The target is the N-terminal domain-containing PadR transcription regulator from unclassified Theionarchaea.

Target sequence: MLSFHDGLILMLLAQKEMYGYELMKSLGEFTSGIYEPKSGTLYPALKRLEKRGLISSRMREVEGNTLKYYRITDKGKKRLERMWTIISRIQGLRSKIGV

Starting nanobody, numbered sequentially along its chain: EVQLVESGGGVVQPGRSLRLSCAASGFTFSEYFMHWVRQAPGKGLEWIGNIFGDDPPIYNPSLKSLVTISRDDSTNTLYLQMNSLRAEDTAIYYCARSLDFIQGRYVNAKYFDSWGKGTLVTVSS

The two are predicted to dock like this:
């Protein structure tokens, strides 16, 4: 079972390929600061997701540095589809509880 | 306040070994990529290697056989062991941290968010 935070990572990487800092910034912005993982939290999650085949990585040269970029795989996209029902139920519940 | 303080530099004869230290404070050491980087006179920032979490250190391939990076989490200290020093190893040696996985032969300082002041190693007869 994927964690909620793992699902957020997959959703953001489904938009585009990102390197670590870019993903940290995007998670912080998307969650309005509720989930702002640092390298020590984010990188182990990325390692687990890659081991499960839900994301992949490649090295890219950026401004004289070689950085690791991550992208969602087809398997990761299929996993997101299974989670979409839960996300939709959360959205529906929000209207019922008035938040 | 993030601080990185290198020590152990000095003048050494060719062929000798030297161990550099970087005392880190103001952050949880194991949560960041920690790097050694050096700059010889007139040269760019040459990346030596890094260490992160429980993973083995990663090295610049051209320096791999000459250096060993280690750390002591109980004292928040990063180490660089250098063996069989040569005149071309004369440089300022920096400790640095980053949020990103970074590697390469030469690096750009932009992607490292904290740097020490460096410690000078002079290899000279």
């Amino acid at each position: 079972m994927l964690s909620f935070h793992d699902g957020l990572i997959l959703m953001l990487l489904a938009q585009k390929e990102m390197y670590g800092y870019e993903l940290m910034k995007s998670l912080g912005e998307f969650t309005s600061g509720i989930y702002e993982p640092k390298s020590g939290t984010l990188y182990p999650a990325l390692k687990r997701l890659e081991k499960r085949g839900l994301i992949s990585s490649r090295m890219r040269e950026v401004e004289g540095n070689t950085l690791k970029y991550y992208r969602i795989t087809d398997k990761g996209k299929k996993r997101l589809e299974r989670m979409w029902t839960i996300i939709s139920r959360i959205q529906g519940l929000r209207s019922k509880i008035g938040v | 306040e993030v601080q990185l303080v290198e020590s152990g530099g000095g003048v050494v004869q060719p062929g000798r070994s030297l161990r550099l230290s970087c005392a880190a404070s103001g952050f949880t050491f194991s949560e960041y990529f920690m790097h050694w980087v050096r700059q010889a006179p007139g040269k760019g920032l040459e990346w030596i290697g890094n260490i992160f979490g429980d993973d083995p250190p990663i090295y610049n391939p051209s320096l791999k056989s000459l250096v060993t990076i280690s750390r002591d989490d109980s004292t928040n200290t990063l180490y660089l062991q250098m063996n069989s020093l040569r005149a071309e190893d004369t440089a300022i040696y920096y400790c640095a941290r980053s949020l990103d996985f970074i590697q390469g032969r030469y690096v750009n300082a932009k992607y490292f968010d904290s740097w020490g002041k460096g410690t000078l190693v002079t290899v000279s007869s």

All structures and effects described here are computed predictions, plausible but unverified by experiment.

## Mutant 1: positions 99, 106 and 110

L99P+Y106Q+K110R, all in the binder's CDR3, is predicted to improve binding greatly, and all three mutations are carried forward. Proline keeps leucine's packing against target Y21 and its backbone hydrogen bond to target S39, but gives up M24. Position 106 stays peripheral, and arginine at 110 lacks lysine's salt bridge to target E63. Elsewhere some contacts lapse, while binder Y32 gains target K38, and binder F101 and I102 gain target L67. Proline may stiffen the loop in a useful shape, although its contribution is not isolated.

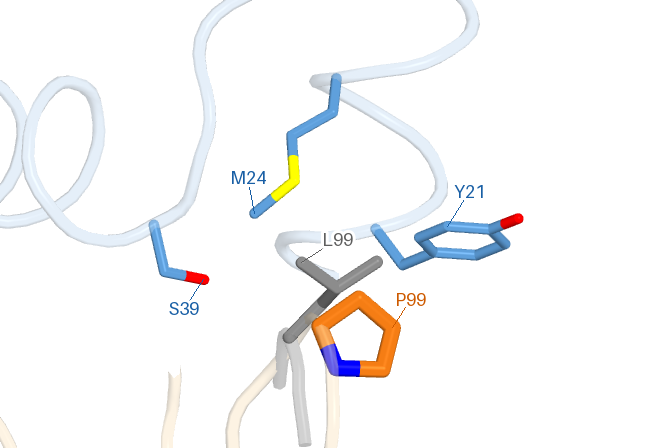
L99P beside target Y21, M24 and S39, with the old side chain gray, the new one orange and target residues blue. Each close-up shows one of several predicted models, with close polar atoms joined by dashes; the discussion ignores those that don't recur across predictions.

## Mutant 2: positions 101, 103 and 111

The binder with F101M+Q103I+Y111F is expected to bind far less avidly than the best design so far. Phenylalanine at 101 lies against target strand residues M59, L67 and K68, whereas methionine reaches only K68. Isoleucine at 103 preserves the backbone pairing with target T66, and the ring at 111 trades target L67 for E63. A flexible chain at 101 may cover the strands less well than a flat ring.

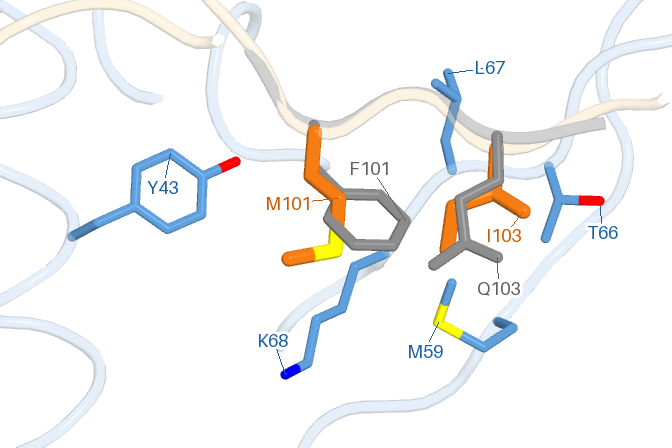
F101M and Q103I with target M59, T66, L67 and K68.

## Mutant 3: positions 31, 101 and 111

Introducing E31Y+F101Y+Y111V is predicted to decrease affinity sharply. Binder E31, in CDR1, normally pairs its backbone with target S39 and G40. The mutant docks differently, placing Y31 against target Y19, N65 and L67. Tyrosine at 101 loses target L67, and the small valine at 111 finds no lasting partner.

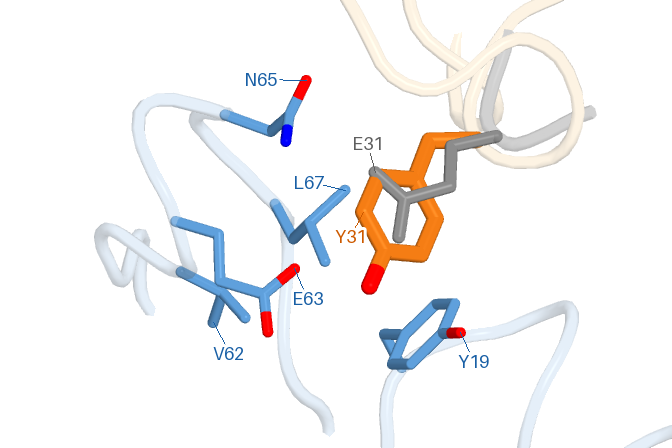
E31Y near target Y19, N65 and L67, with the old binder laid onto the new pose.

## Mutant 4: positions 52, 55 and 108

For F52Y+D55E+N108Y, the predicted binding verdict is unfavorable. In CDR2, F52 rests on target helix residues S39, G40 and Y43, while D55 forms a salt bridge with target K47. Neither replacement holds these contacts, and the binder shifts. Tyrosine at 108 exchanges a backbone hydrogen bond to target N65 for packing against E63. Even an added hydroxyl or methylene may be hard to accommodate beside this helix.

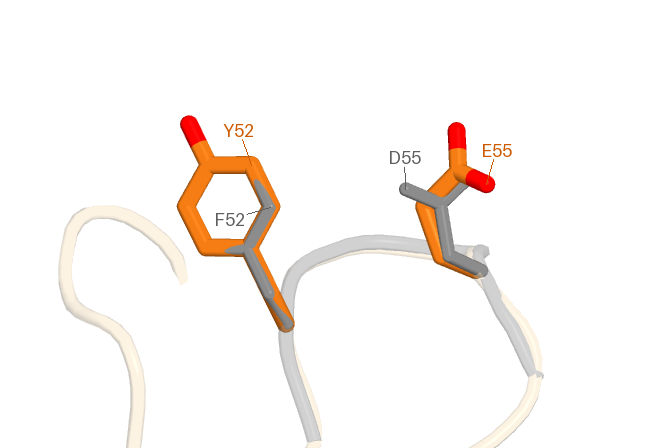
F52Y and D55E, with the old binder laid onto the new pose and no target residue close enough to draw.

## Mutant 5: positions 103 and 111

Q103M+Y111F is predicted to improve binding, and both mutations join the best design so far. Methionine, like glutamine, lies against target T66 and pairs with its backbone. Phenylalanine at 111 retains target N65 but loses L67. The gains appear elsewhere, as hydrogen bonds from binder E31 to target T41 and from the binder Q106 backbone to target N65, which suggests a subtle improvement in how the loops sit.

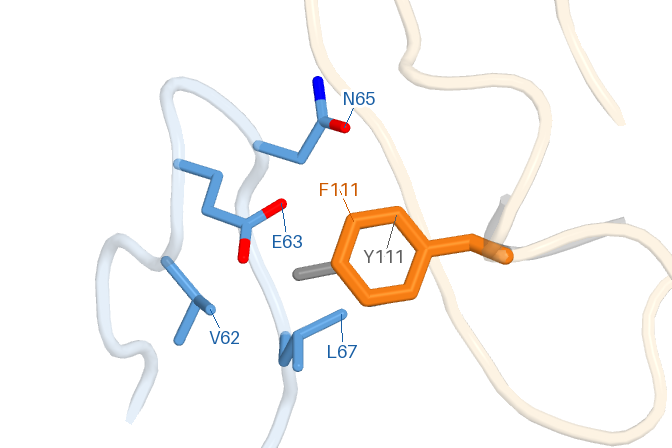
Y111F with target V62, E63, N65 and L67.

## Mutant 6: positions 30 and 103

The binder with S30T+M103N is expected to bind less avidly than the best design so far. Either residue at 30 only grazes target G40. Asparagine at 103 keeps the backbone pairing with target T66 but loses the packing, and binder Q106 loses its bond to target N65. The side chain at 103 may therefore influence the neighboring stretch of loop.

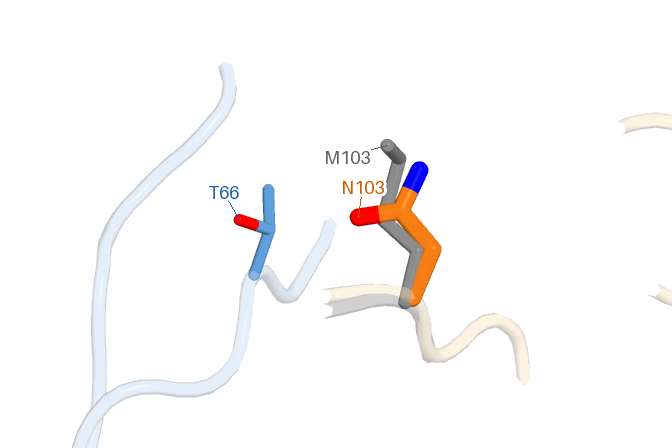
M103N beside target T66.

## Mutant 7: positions 52, 99 and 100

Introducing F52V+P99R+D100E is expected to lower affinity greatly. Valine at 52 loses most of the ring's contact with the target helix, while arginine at 99 keeps proline's contacts. Binder D100 hydrogen-bonds to the backbone of target G20 and Y21; the longer glutamate misses G20. Binder E31 also loosens from target G40 and T41. Both bulk at 52 and carboxylate placement at 100 could matter.

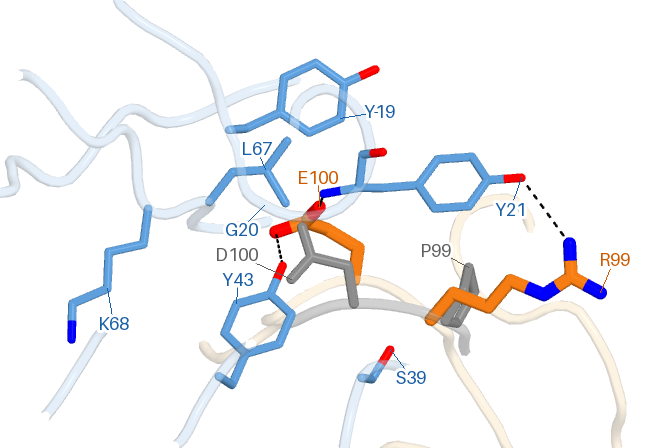
D100E and P99R with target G20, Y21, S39 and Y43.

## Mutant 8: positions 100 and 103

For D100I+M103N, the computed verdict is strongly unfavorable, and no reliable docking emerges. Isoleucine cannot reproduce aspartate's side-chain hydrogen bonds to target G20, Y21 and Y43. Because M103N accompanies a milder loss in mutant 6, D100I is the likelier cause.

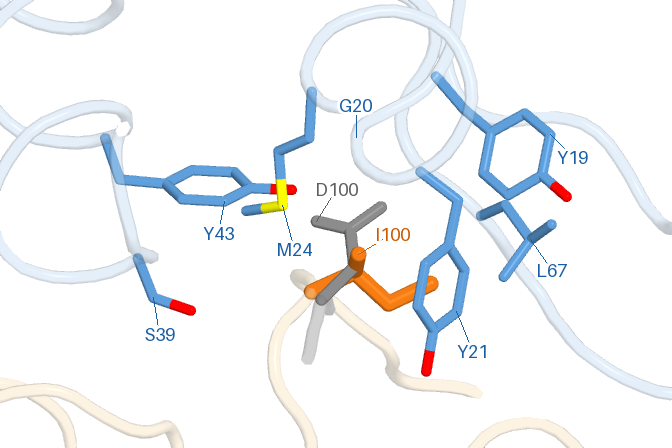
D100I with target G20, Y21 and Y43.

## Mutant 9: positions 101, 110 and 111

F101P+R110K+F111Y is predicted to impair binding severely. Proline at 101 touches target Y43 and K68 but abandons M59 and L67. Binder R110 forms a salt bridge to target E63 in the best design so far, and lysine does likewise. Tyrosine at 111 adds contacts with target E63 and L67, while binder E31 loses part of its hold. The additions apparently cannot offset the losses at 101 and 31.

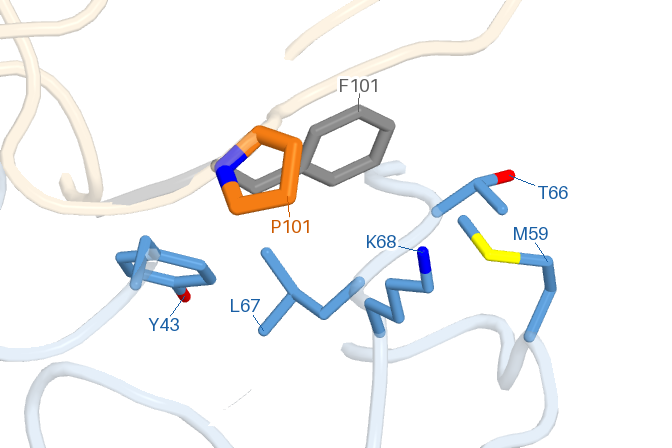
F101P with target Y43, M59, L67 and K68.

## Mutant 10: positions 58, 102 and 111

The binder with I58L+I102V+F111W is expected to bind more avidly than the best design so far, which it replaces. Position 58 makes no lasting contact, and valine at 102 covers target N65 and L67 as isoleucine does. Phenylalanine at 111 meets only target N65, but tryptophan spans V62, N65 and L67 and hydrogen-bonds to N65. Its broad ring and NH donor offer the most plausible explanation, though the mutations are tested together.

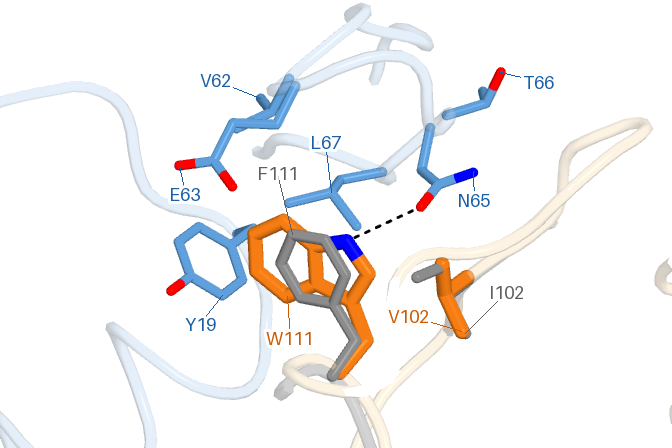
F111W and I102V with target V62, N65 and L67.

## Mutant 11: positions 99, 103 and 111

Introducing P99L+M103Q+W111Y, which restores three starting residues, is predicted to decrease affinity greatly. Positions 99 and 103 keep their contacts, but tyrosine at 111 loses target V62 and the hydrogen bond to N65. Binder V102, Q106 and V107 also release target N65. The replaced residues may jointly shape CDR3 around this strand.

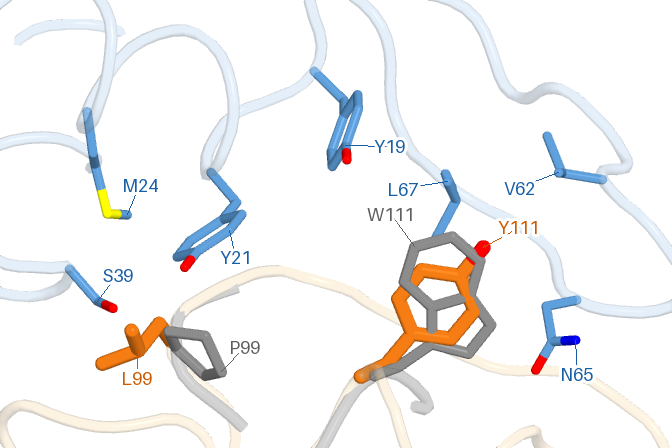
W111Y and P99L with target Y21, S39, V62, N65 and L67.

## Mutant 12: positions 30 and 101

For S30Q+F101Y, the predicted verdict is strongly unfavorable. Position 30 gives up only a marginal approach to target G40. Tyrosine at 101 retains target K68 but loses M59 and L67, and binder F52 and R110 also lose some packing. The added hydroxyl seems poorly suited to this largely nonpolar patch.

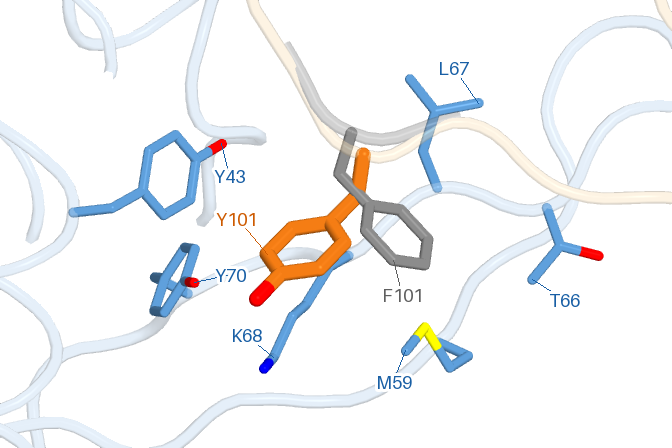
F101Y with target M59, L67, K68 and Y70.

## Mutant 13: positions 103, 106 and 111

M103T+Q106R+W111F is predicted to make little difference to binding and is not carried forward. Positions 103 and 106 keep their backbone bonds. Phenylalanine at 111 still spans target V62, N65 and L67, though without the hydrogen bond. New bonds from binder T103 to target N65 and binder N108 to target E63 may compensate for this and for lost packing at 103 and 107.

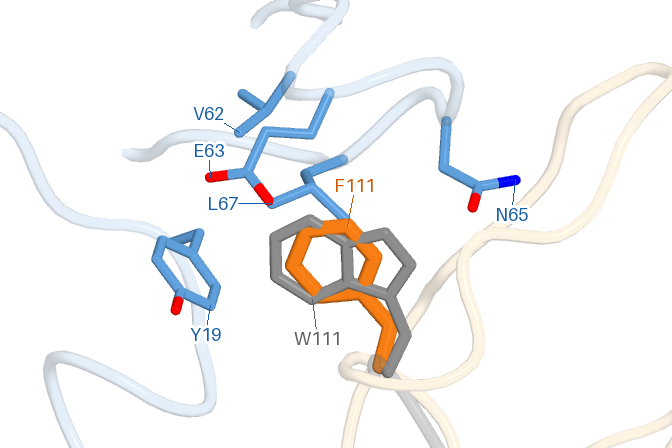
W111F with target V62, E63, N65 and L67.

## Mutant 14: positions 102, 108 and 111

The binder with V102L+N108Y+W111I is expected to bind much less avidly than the best design so far. Leucine at 102 loses target L67, tyrosine at 108 loses the backbone bond to target N65, and isoleucine at 111 merely brushes N65. Binder Q106 and V107 also detach from it. An aliphatic side chain at 111 may be too small to span this surface.

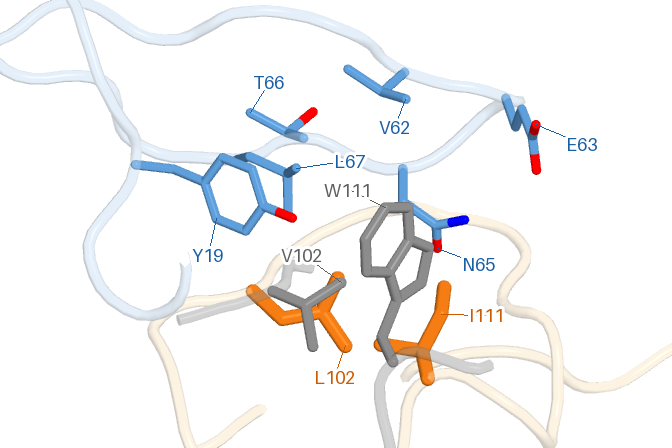
W111I and V102L with target V62, N65 and L67.

## Mutant 15: positions 33 and 55

Introducing F33N+D55Y is expected to reduce affinity sharply, and the binder can no longer be placed with confidence. Asparagine removes the CDR1 ring that lies against target S39 and Y43. Tyrosine removes the charge that pairs with target K47. Either loss could undermine the hold on the helix.

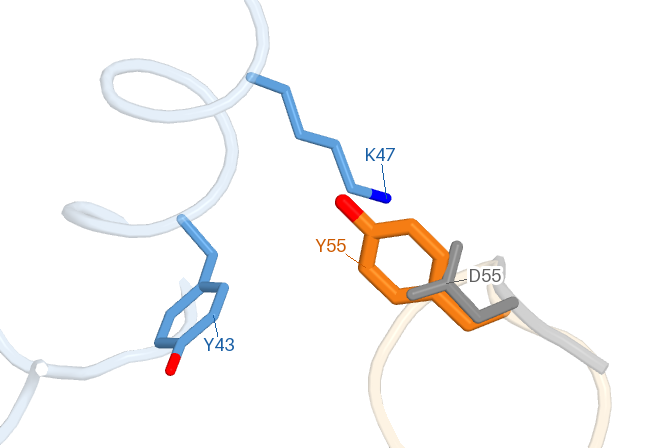
D55Y near target Y43 and K47, with the mutant laid onto the earlier design's pose.

## Mutant 16: positions 101, 104 and 111

For F101I+G104H+W111Y, the computed verdict is strongly unfavorable, and the docking is uncertain. The mutations alter both rings that cover target L67 and replace a flexible glycine near target N65. Without a dependable structure, contacts cannot explain which change matters most.

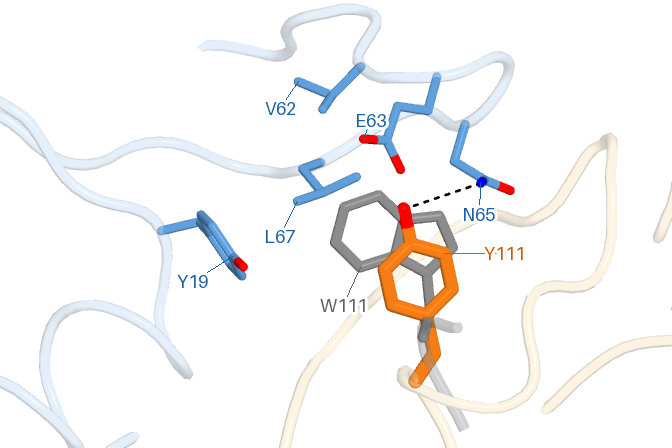
W111Y with target V62, N65 and L67.

## Mutant 17: positions 31, 107 and 110

E31L+V107T+R110Y is predicted to impair binding greatly. Leucine cannot make glutamate's side-chain hydrogen bonds to target G40 and T41, and the binder docks differently, with L31 against target Y19, Y21 and N65. Position 107 loses target N65, and position 110 loses its salt bridge to target E63. Mutant 3 also reorients when E31 is replaced, suggesting that this glutamate helps set the binder's orientation.

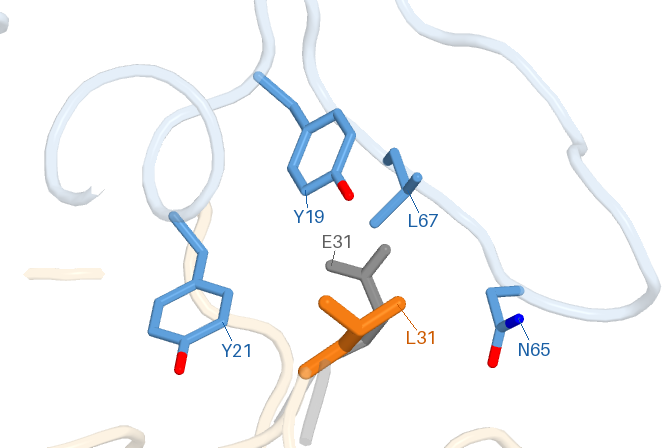
E31L near target Y19, Y21, N65 and L67, with the old binder laid onto the new pose.

## Mutant 18: positions 52 and 55

The binder with F52I+D55P is expected to bind less avidly than the best design so far. Isoleucine at 52 keeps target S39 but misses G40 and Y43, and proline at 55 cannot form the salt bridge to target K47. These local losses plausibly account for the decline.

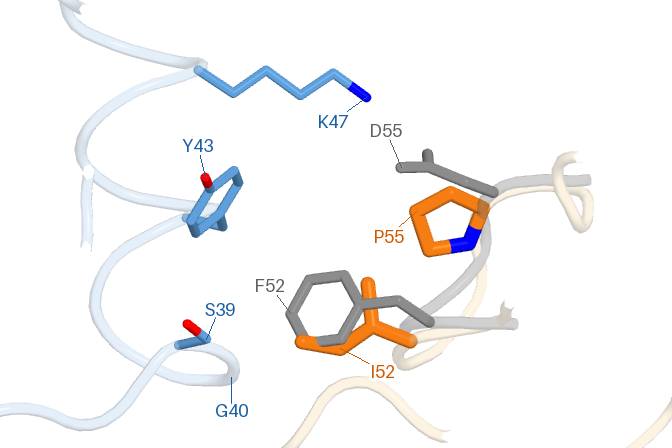
F52I and D55P with target S39, G40, Y43 and K47.

## Mutant 19: positions 103 and 111

Introducing M103G+W111F is predicted to decrease affinity. Glycine keeps only the backbone pairing with target T66, and phenylalanine loses target V62 and the hydrogen bond to N65. Binder Q106, V107 and R110 also lose contacts. Since W111F is tolerated in mutant 13, its effect seems to depend on its neighbors, and glycine may leave the loop too flexible.

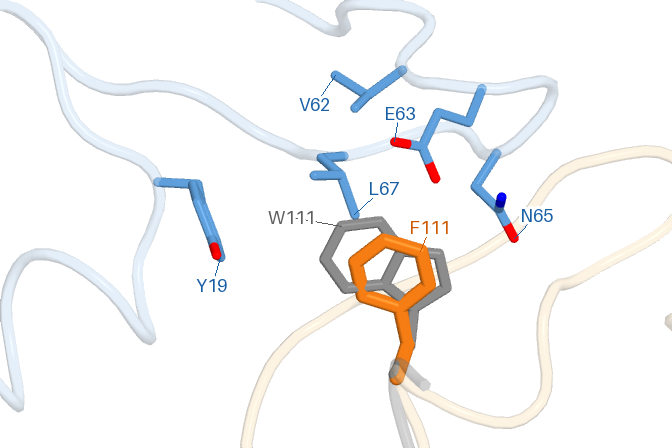
W111F with target Y19, V62, N65 and L67.

## The resulting design

The best design overall is mutant 10, which is predicted to bind far better than the starting nanobody. It carries I58L+L99P+I102V+Q103M+Y106Q+K110R+Y111W.

Final sequence: EVQLVESGGGVVQPGRSLRLSCAASGFTFSEYFMHWVRQAPGKGLEWIGNIFGDDPPLYNPSLKSLVTISRDDSTNTLYLQMNSLRAEDTAIYYCARSPDFVMGRQVNARWFDSWGKGTLVTVSS

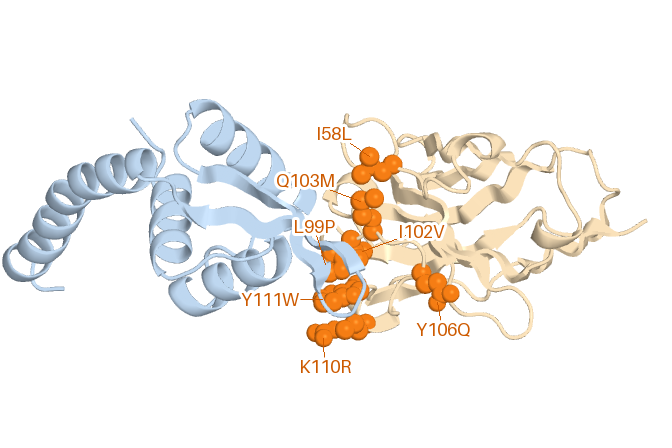
The final complex, with the target pale blue, the binder pale orange and side chains that differ from the start shown as orange spheres.

## What the target wants from a binder

On the target's helices, the predictions favor well-placed carboxylates beside aromatic rings. Binder E31 hydrogen-bonds to target G40 and T41, binder D100 to target G20, Y21 and Y43, and binder D55 pairs with target K47. Binder F33 and F52 cover target S39 and Y43.

On the target's strands, they favor phenylalanine at binder position 101 against target M59, L67 and K68, and valine or isoleucine at 102. Position 111 suits a broad aromatic residue across target V62, N65 and L67: tryptophan, or phenylalanine with suitable neighbors. The backbone at 103 should pair with target T66, with methionine favored there and threonine tolerated in one combination. Proline at 99, against target Y21, and a positive charge at 110, near target E63, complete the preferred loop.

The predictions argue against replacing the three acidic residues, even by lengthening aspartate to glutamate, and against removing or hydroxylating the rings at 52 and 101. They also disfavor asparagine or glycine at 103 and aliphatic residues at 111. Because every mutant combines mutations, these preferences are inferences, strongest where several mutants agree, as they do for binder F101.